The binder covers a patch of helix, loop and strand on a metal-dependent transcriptional regulator from an Archaeoglobi archaeon, where charged side chains lie beside aromatic rings. It is a 92-residue minibinder that faces this surface with its second and third helices. All structures and binding outcomes here come from computation rather than measurement.

Target sequence: MKFEDYLMAIHKLEREKGYARNKDIAKMLRVSASTVSEMLKKLDDEGYVLFEKYFGARLTEKGKEFVKFLGERRRVILEFLLSIGAERELAEEQTCLMEHVIKPEVLELMKRNLESSKEGSR

Starting binder sequence: DEEKEIRKTKKKLFDALKNIDVDDEDTIDKFFDLLDALYDLKKGKTEKARKLQSEIIEAAKRYMKNKKKGKKGKAEDDEEIIIELIEKLANV

Structure prediction before any mutation:
Amino acid sequence: MKFEDYLMAIHKLEREKGYARNKDIAKMLRVSASTVSEMLKKLDDEGYVLFEKYFGARLTEKGKEFVKFLGERRRVILEFLLSIGAERELAEEQTCLMEHVIKPEVLELMKRNLESSKEGSR
Amino acid sequence: DEEKEIRKTKKKLFDALKNIDVDDEDTIDKFFDLLDALYDLKKGKTEKARKLQSEIIEAAKRYMKNKKKGKKGKAEDDEEIIIELIEKLANV
């Protein structure tokens, strides 16, 4: 289970009910509670979350900024695929596959392409 | 009936609070399971309810830390705060 998936799960749970318990993260990601605890400890060590046993996880400012980047990345990829004619369902599927491997340089090119298309649209 | 379920859940939550043993994971999990249940009964999950939930969580952290350190007076203060906040949440 990807590092990023944990941060997105924590973000969603914080928005919905104010905290992210290990059991809720485990349910969302379909992994064991021990797997969640192990990853949350790593995320805490790296400064993305504040993890307290029994109380769950919260995003730090670093974690919130990274989740914001992940959301923008997903949006840019999806909009790019739609702009080249992909049907929405296909574009969403491909976005999920692409987002974890795309390099920032390519993402920036996609973003510029969307901005150019909008400005130069005639 | 919705009101009846809220009152029932609130009573269970107060009992769970009094039974918290900081060395017994199951007592802590039971408290938070019941807190989640009360929160879920508040349809719409307004910003007020979410804010109260966050305040309850932070007060519970202080309560458990003070209880573990043997700071009886501070733990009693935190318990009173948690009770007041749970009452407010039930009435959102």
């Amino acid at each position: 289970m990807k590092f990023e998936d944990y941060l997105m799960a924590i973000h969603k749970l914080e928005r919905e009910k104010g905290y992210a318990r290990n059991k809720d993260i485990a349910k969302m990601l379909r992994v064991s509670a021990s797997t969640v605890s192990e990853m949350l400890k790593k995320l805490d060590d790296e400064g993305y979350v504040l993890f307290e046993k029994y109380f769950g996880a919260r995003l730090t400012e670093k974690g919130k900024e990274f989740v914001k980047f992940l959301g923008e990345r997903r949006r840019v990829i999806l909009e790019f695929l739609l702009s080249i004619g992909a049907e929405r369902e296909l574009a969403e599927e491909q976005t999920c596959l692409m987002e974890h491997v795309i390099k920032p340089e390519v993402l920036e090119l996609m973003k510029r392409n969307l901005e150019s298309s909008k400005e130069g649209s005639r | 009936d919705e009101e009846k379920e809220i009152r029932k859940t609130k009573k269970k939550l107060f009992d769970a609070l009094k039974n918290i043993d900081v060395d017994d994971e199951d007592t802590i999990d039971k408290f938070f399971d019941l807190l989640d249940a009360l929160y879920d009964l508040k349809k719409g999950k307004t910003e007020k309810a979410r804010k109260l939930q966050s305040e309850i969580i932070e007060a519970a952290k202080r309560y458990m830390k003070n209880k573990k350190k043997g700071k009886k007076g501070k733990a009693e203060d935190d318990e009173e705060i948690i009770i007041e906040l749970i009452e407010k949440l039930a009435n959102v």

The first design makes the mutation K61L on the binder's third helix. K61 rests against target E52 and F55, forms a salt bridge with E52, and lies near the like charge of target R58. The predicted result for K61L is a regression from the running best, here the starting binder. Leucine keeps only the F55 contact, and binder F32 and D36 stop packing against target Y19. Losing the E52 interactions may cost more than relieving the repulsion gains.

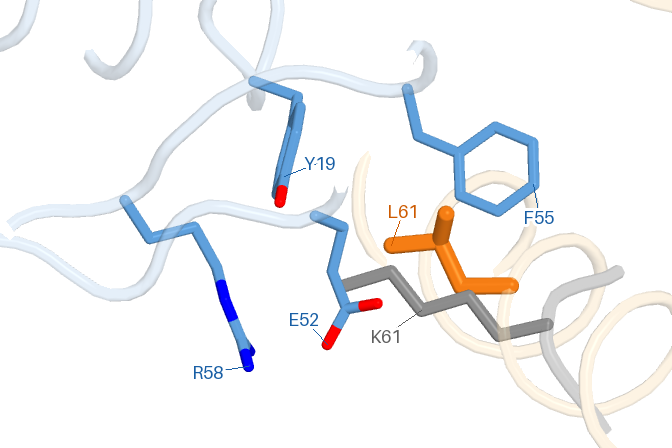
Binder K61L with target Y19, E52, F55 and R58, showing the old side chain in gray, the new one in orange and target residues in blue. Only one of the repeated predictions is pictured each time, with dashes for its possible hydrogen bonds; the text goes by what most predictions agree on, which may be fewer bonds.

The next design combines F32L on the second helix with I57Y on the third. F32 lies against target Y19, R21 and F55, and I57 against Y19. If these mutations are introduced, the predicted verdict for binding is improvement, and both are carried forward. L32 still touches R21 and F55 and adds a backbone hydrogen bond with R21, while Y57 reaches Y19 and R21. Binder I28 gains contact with target F55, and binder S54 with target G18 and R58, although K61 loses its salt bridge. A smaller side chain paired with a larger one may seat the helices better, but neither can be credited alone.

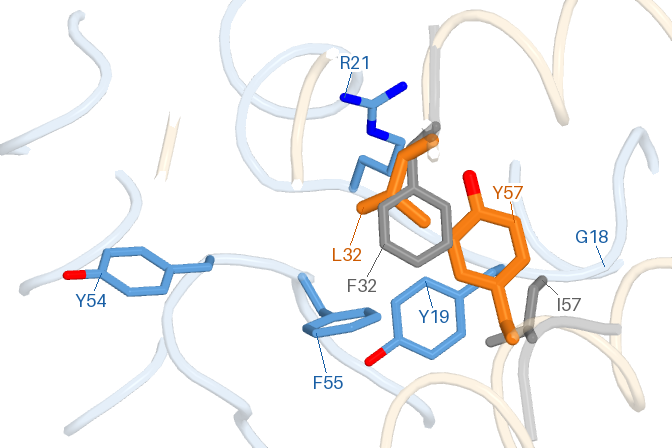
Binder F32L and I57Y with target G18, Y19, R21, Y54 and F55.

D29K reverses a charge on the second helix, where D29 forms a salt bridge with target R21. Set against the running best, this variant is predicted to have inferior binding. K29 hardly reaches R21, probably because a positive side chain cannot replace an acid as the arginine's partner.

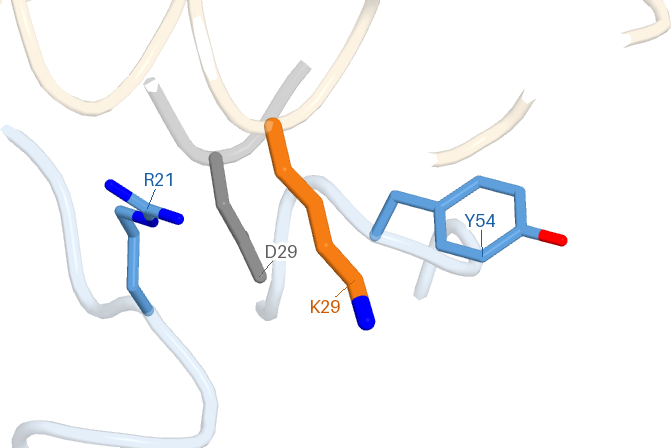
Binder D29K with target R21 and Y54.

D29I and K65D alter binder residues that form salt bridges with target R21 and E52, respectively. The computed result is a large regression from the running best. I29 leans on target Y54, D65 finds no lasting partner, and binder D36 loses its bridge to target K17. The lost charge pairs are a likely cause, though each mutation's share is unknown.

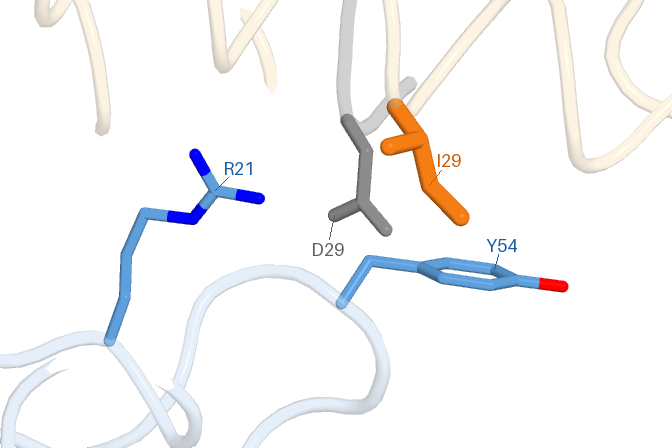
Binder D29I with target R21 and Y54.

D29N comes with Y57L. Binder D29 pairs with target R21, while Y57 sits against Y19 and R21. With both introduced, the expected verdict is essentially no change, so neither is kept. N29 hydrogen-bonds to R21, and L57 touches target G18, Y19 and F55. Among other shifts, binder K61 regains its bridge to target E52 and binder S54 lets go of G18. Gains and losses appear to cancel.

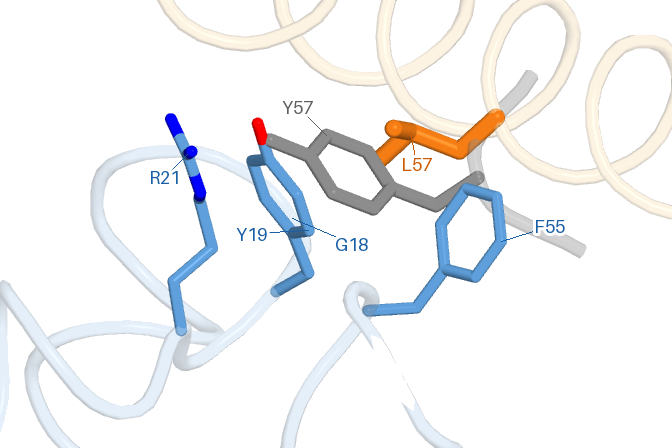
Binder Y57L with target G18, Y19, R21 and F55.

K61I replaces the binder lysine that now packs against target Y19, E52 and F55, close to the positive R58. Compared with the running best, its modelled binding is superior, and the mutation is kept. I61 contacts E52 and F55, and binder Y57 gains contact with R58. The lysine has already lost its salt bridge in this background, so removing its charge may relieve repulsion at little cost. The earlier leucine differs in both shape and background, and either could explain the contrast.

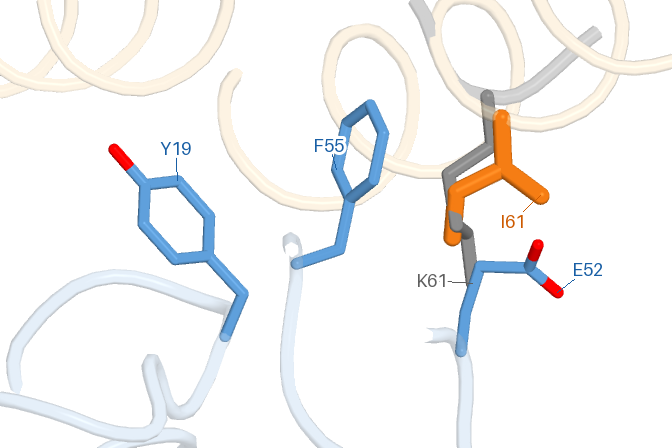
Binder K61I with target Y19, E52 and F55.

D77E lengthens an acid on the binder's fourth helix that has no persistent contact with the target. The prediction is no appreciable change from the running best, which stays in place. E77 also lacks a partner, as fits a position outside the interface.

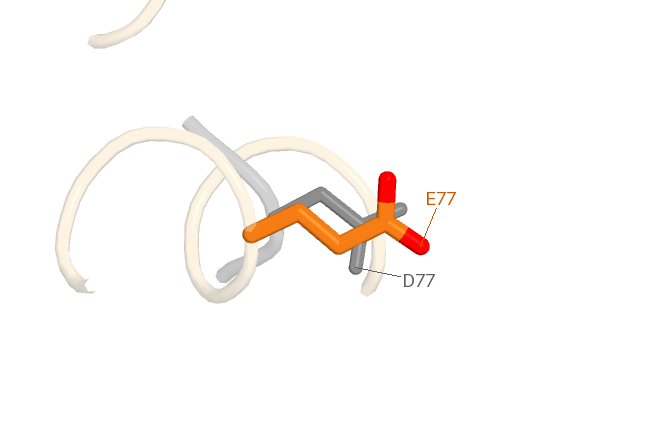
Binder D77E, with no target residue near enough to draw.

L32F and D36N both lie on the second helix. L32 touches target R21 and F55. D36 bridges to target K17 and R21, hydrogen-bonds to Y19, packs against K17 and Y19, and sits near the acidic D24. If the pair is introduced, the predicted verdict is severe impairment. F32 lies against Y19 and R21, while N36 retains only the hydrogen bond. A neutral amide cannot form salt bridges, which plausibly explains much of the loss, though the restored ring may contribute.

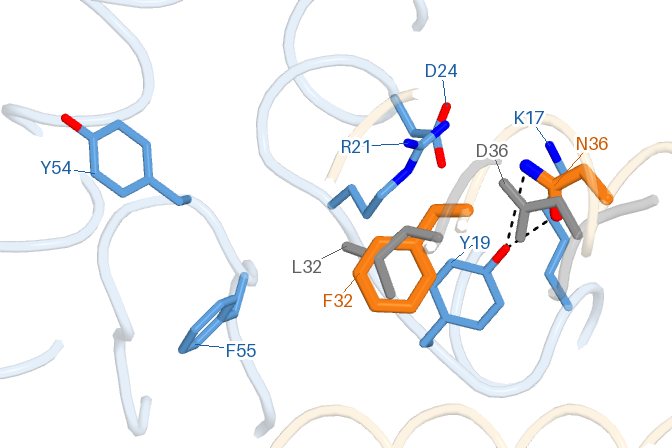
Binder D36N and L32F with target K17, Y19, R21, D24, Y54 and F55.

E25D shortens a second-helix residue resting on target Y54, and I61E puts a charge where isoleucine meets target E52 and F55. Against the running best, this variant's computed binding is far inferior. D25 keeps Y54 and adds a hydrogen bond to it. E61 keeps its packing and bridges to target R58, but it sits near the negative E52, and binder E58 loses its own bridge to R58. The new acid seems to displace an existing partner while adding repulsion, although its effect is not isolated.

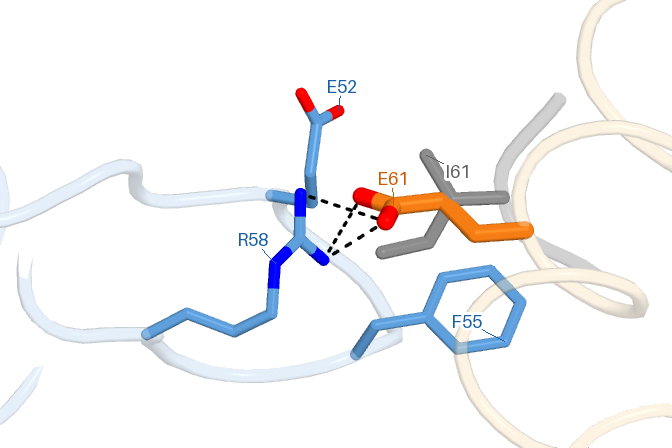
Binder I61E with target E52, F55 and R58.

L32E is paired with K65R. Binder L32 contacts target R21 and F55, and K65 bridges to target E52. The modelled outcome is a regression from the running best. E32 packs against R21 and forms a salt bridge with it but leaves F55, while R65 preserves the E52 bridge. The new charge pair may not repay the lost packing and the cost of restraining a flexible glutamate.

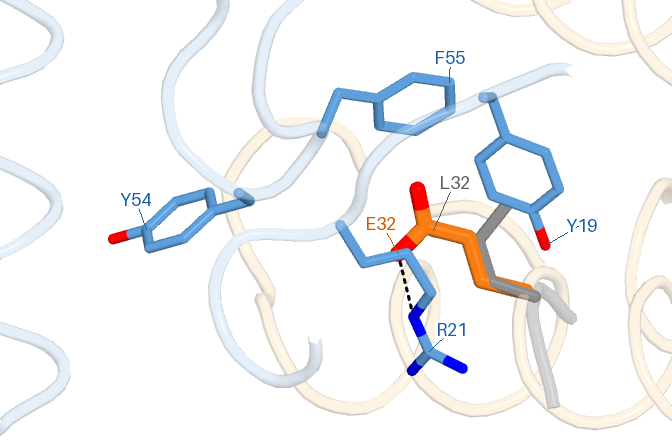
Binder L32E with target Y19, R21, Y54 and F55.

D33N and R50L change the second and third helices, respectively. D33 bridges to target R21 and K23, and R50 lies along target R15 and K17. If both are made, binding is predicted to stay about the same, and they are not retained. N33 hydrogen-bonds to the aspartate's partners, and L50 packs where the arginine did. Preserving those partners probably accounts for the tolerance.

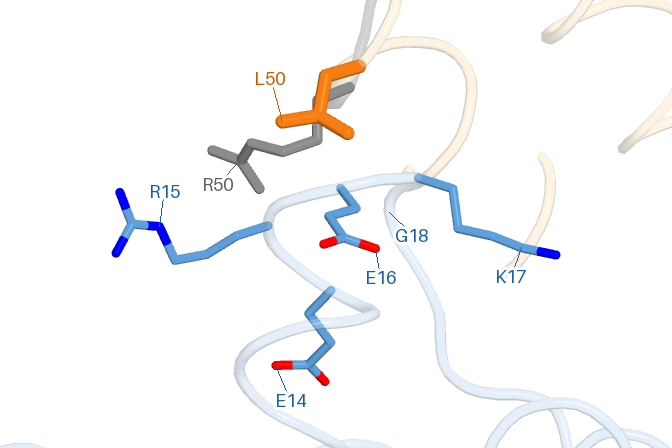
Binder R50L with target E14, R15, E16, K17 and G18.

L32M and Y39R share the second helix. L32 meets target R21 and F55, while Y39 hydrogen-bonds to the backbone of target E16 and rests on K17. Next to the running best, the variant's expected binding is inferior. M32 adds contact with target Y19. R39 keeps the hydrogen bond but trades packing on K17 for a like charge beside it, a plausible penalty that cannot be separated from the methionine's effect.

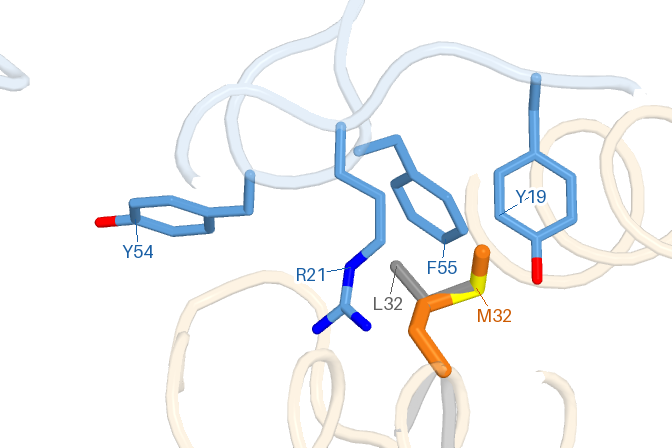
Binder L32M with target Y19, R21, Y54 and F55.

D29N returns, this time with I61V. Binder D29 makes a salt bridge and a backbone hydrogen bond with target R21, and I61 touches target E52 and F55. The computed result is no real change, so the running best stands. N29 hydrogen-bonds to R21 and V61 keeps the isoleucine's partners, suggesting that an amide and a smaller branched side chain can serve here.

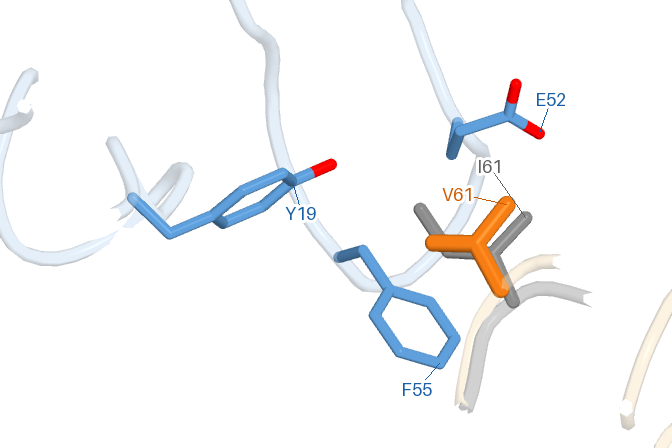
Binder I61V with target Y19, E52 and F55.

L32D and M64V change binder residues that both lie against target F55, with L32 also touching R21. When they are introduced, the predicted verdict is improvement, and both join the running best. D32 bridges to R21, while V64, on the third helix, stays on F55. Binder D29 switches from R21 to target K23, and binder I61 gains target Y19. Binder D36 gains packing on R21 but loses its hydrogen bond to Y19. The short aspartate may arrange the acids around R21 and K23 better than glutamate does, but the accompanying mutations differ, and valine may share the credit.

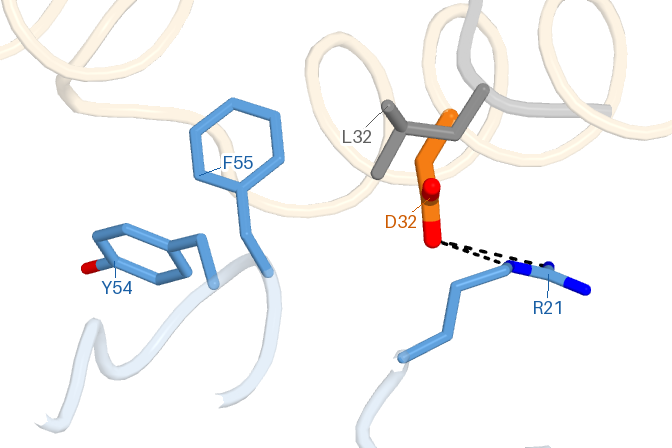
Binder L32D with target R21, Y54 and F55.

Y39I comes with E55D. Binder Y39 holds the target's E16 backbone and packs against K17, whereas E55, on the third helix, has no regular target partner. Set beside the running best, the variant shows far inferior predicted binding. Neither new residue makes a stable target contact, and binder D29 loses its bridge to target K23. The tyrosine is the likelier loss, since isoleucine has neither its reach nor its hydroxyl.

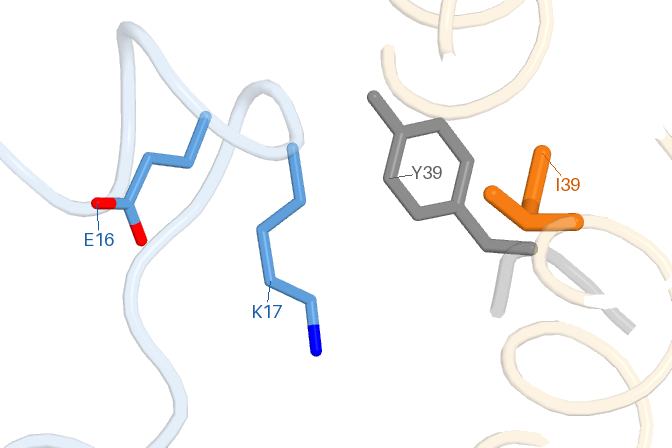
Binder Y39I with target E16 and K17.

D33K reverses the binder charge that pairs with target R21 and K23. The prediction is a steep regression from the running best. The variant cannot be placed reliably on the target, so its contacts are unknown. Repulsion between the lysine and these basic residues is a reasonable inference.

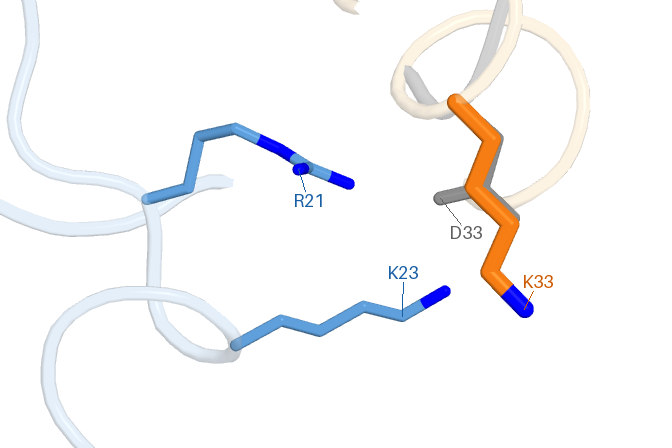
Binder D33K, overlaid on the earlier design's pose, with target R21 and K23.

R50V is combined with D77E. Binder R50 now rests on target R15, and D77 has no steady partner. If these are introduced, the expected verdict is little or no change, and neither is adopted. V50 only grazes the target from E14 to G18, E77 remains unengaged, and binder Q53 gains contact with target K17. The arginine's packing seems minor or easily replaced.

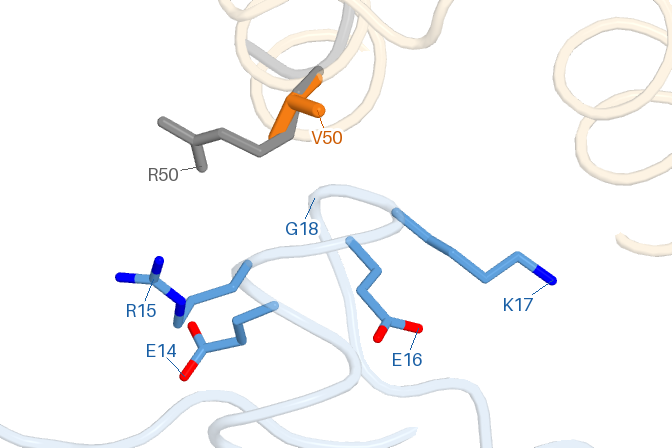
Binder R50V with target E14, R15, E16, K17 and G18.

The best design overall is the one produced by L32D and M64V. It differs from the start by F32D, I57Y, K61I and M64V, and is predicted to bind far better, with a confidently modelled interface.

Final binder sequence: DEEKEIRKTKKKLFDALKNIDVDDEDTIDKFDDLLDALYDLKKGKTEKARKLQSEIYEAAIRYVKNKKKGKKGKAEDDEEIIIELIEKLANV

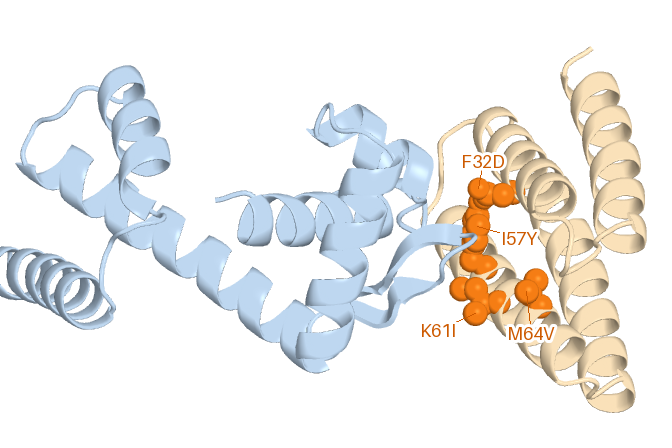
The whole final complex, with the target in pale blue, the binder in pale orange and side chains that differ from the start as orange spheres.

The predictions favor an acidic second helix facing the target's basic residues: binder D29 with target K23, D32 with R21, D33 with R21 and K23, and D36 with K17 and R21. Asparagine is tolerated at binder positions 29 and 33 in the pairs tried. At the edge of this patch, they favor tyrosine at binder position 39, reaching the target's E16 backbone and K17.

Over target Y19, Y54 and F55, the predictions favor packing from binder E25, I28, Y57, A60, I61 and V64, with isoleucine or valine suiting position 61. Binder S54 holds the backbone of target G18, and binder E58 and K65 add flanking salt bridges to target R58 and E52. Binder positions 50 and 77 appear permissive.

The predictions argue against lysine at binder positions 29 and 33, and against leucine at 61 in the starting background. On the less certain evidence of paired mutations, they also disfavor neutralizing D36, replacing Y39, putting isoleucine at 29, placing acids at 61 or 65, and using phenylalanine, methionine or glutamate at 32.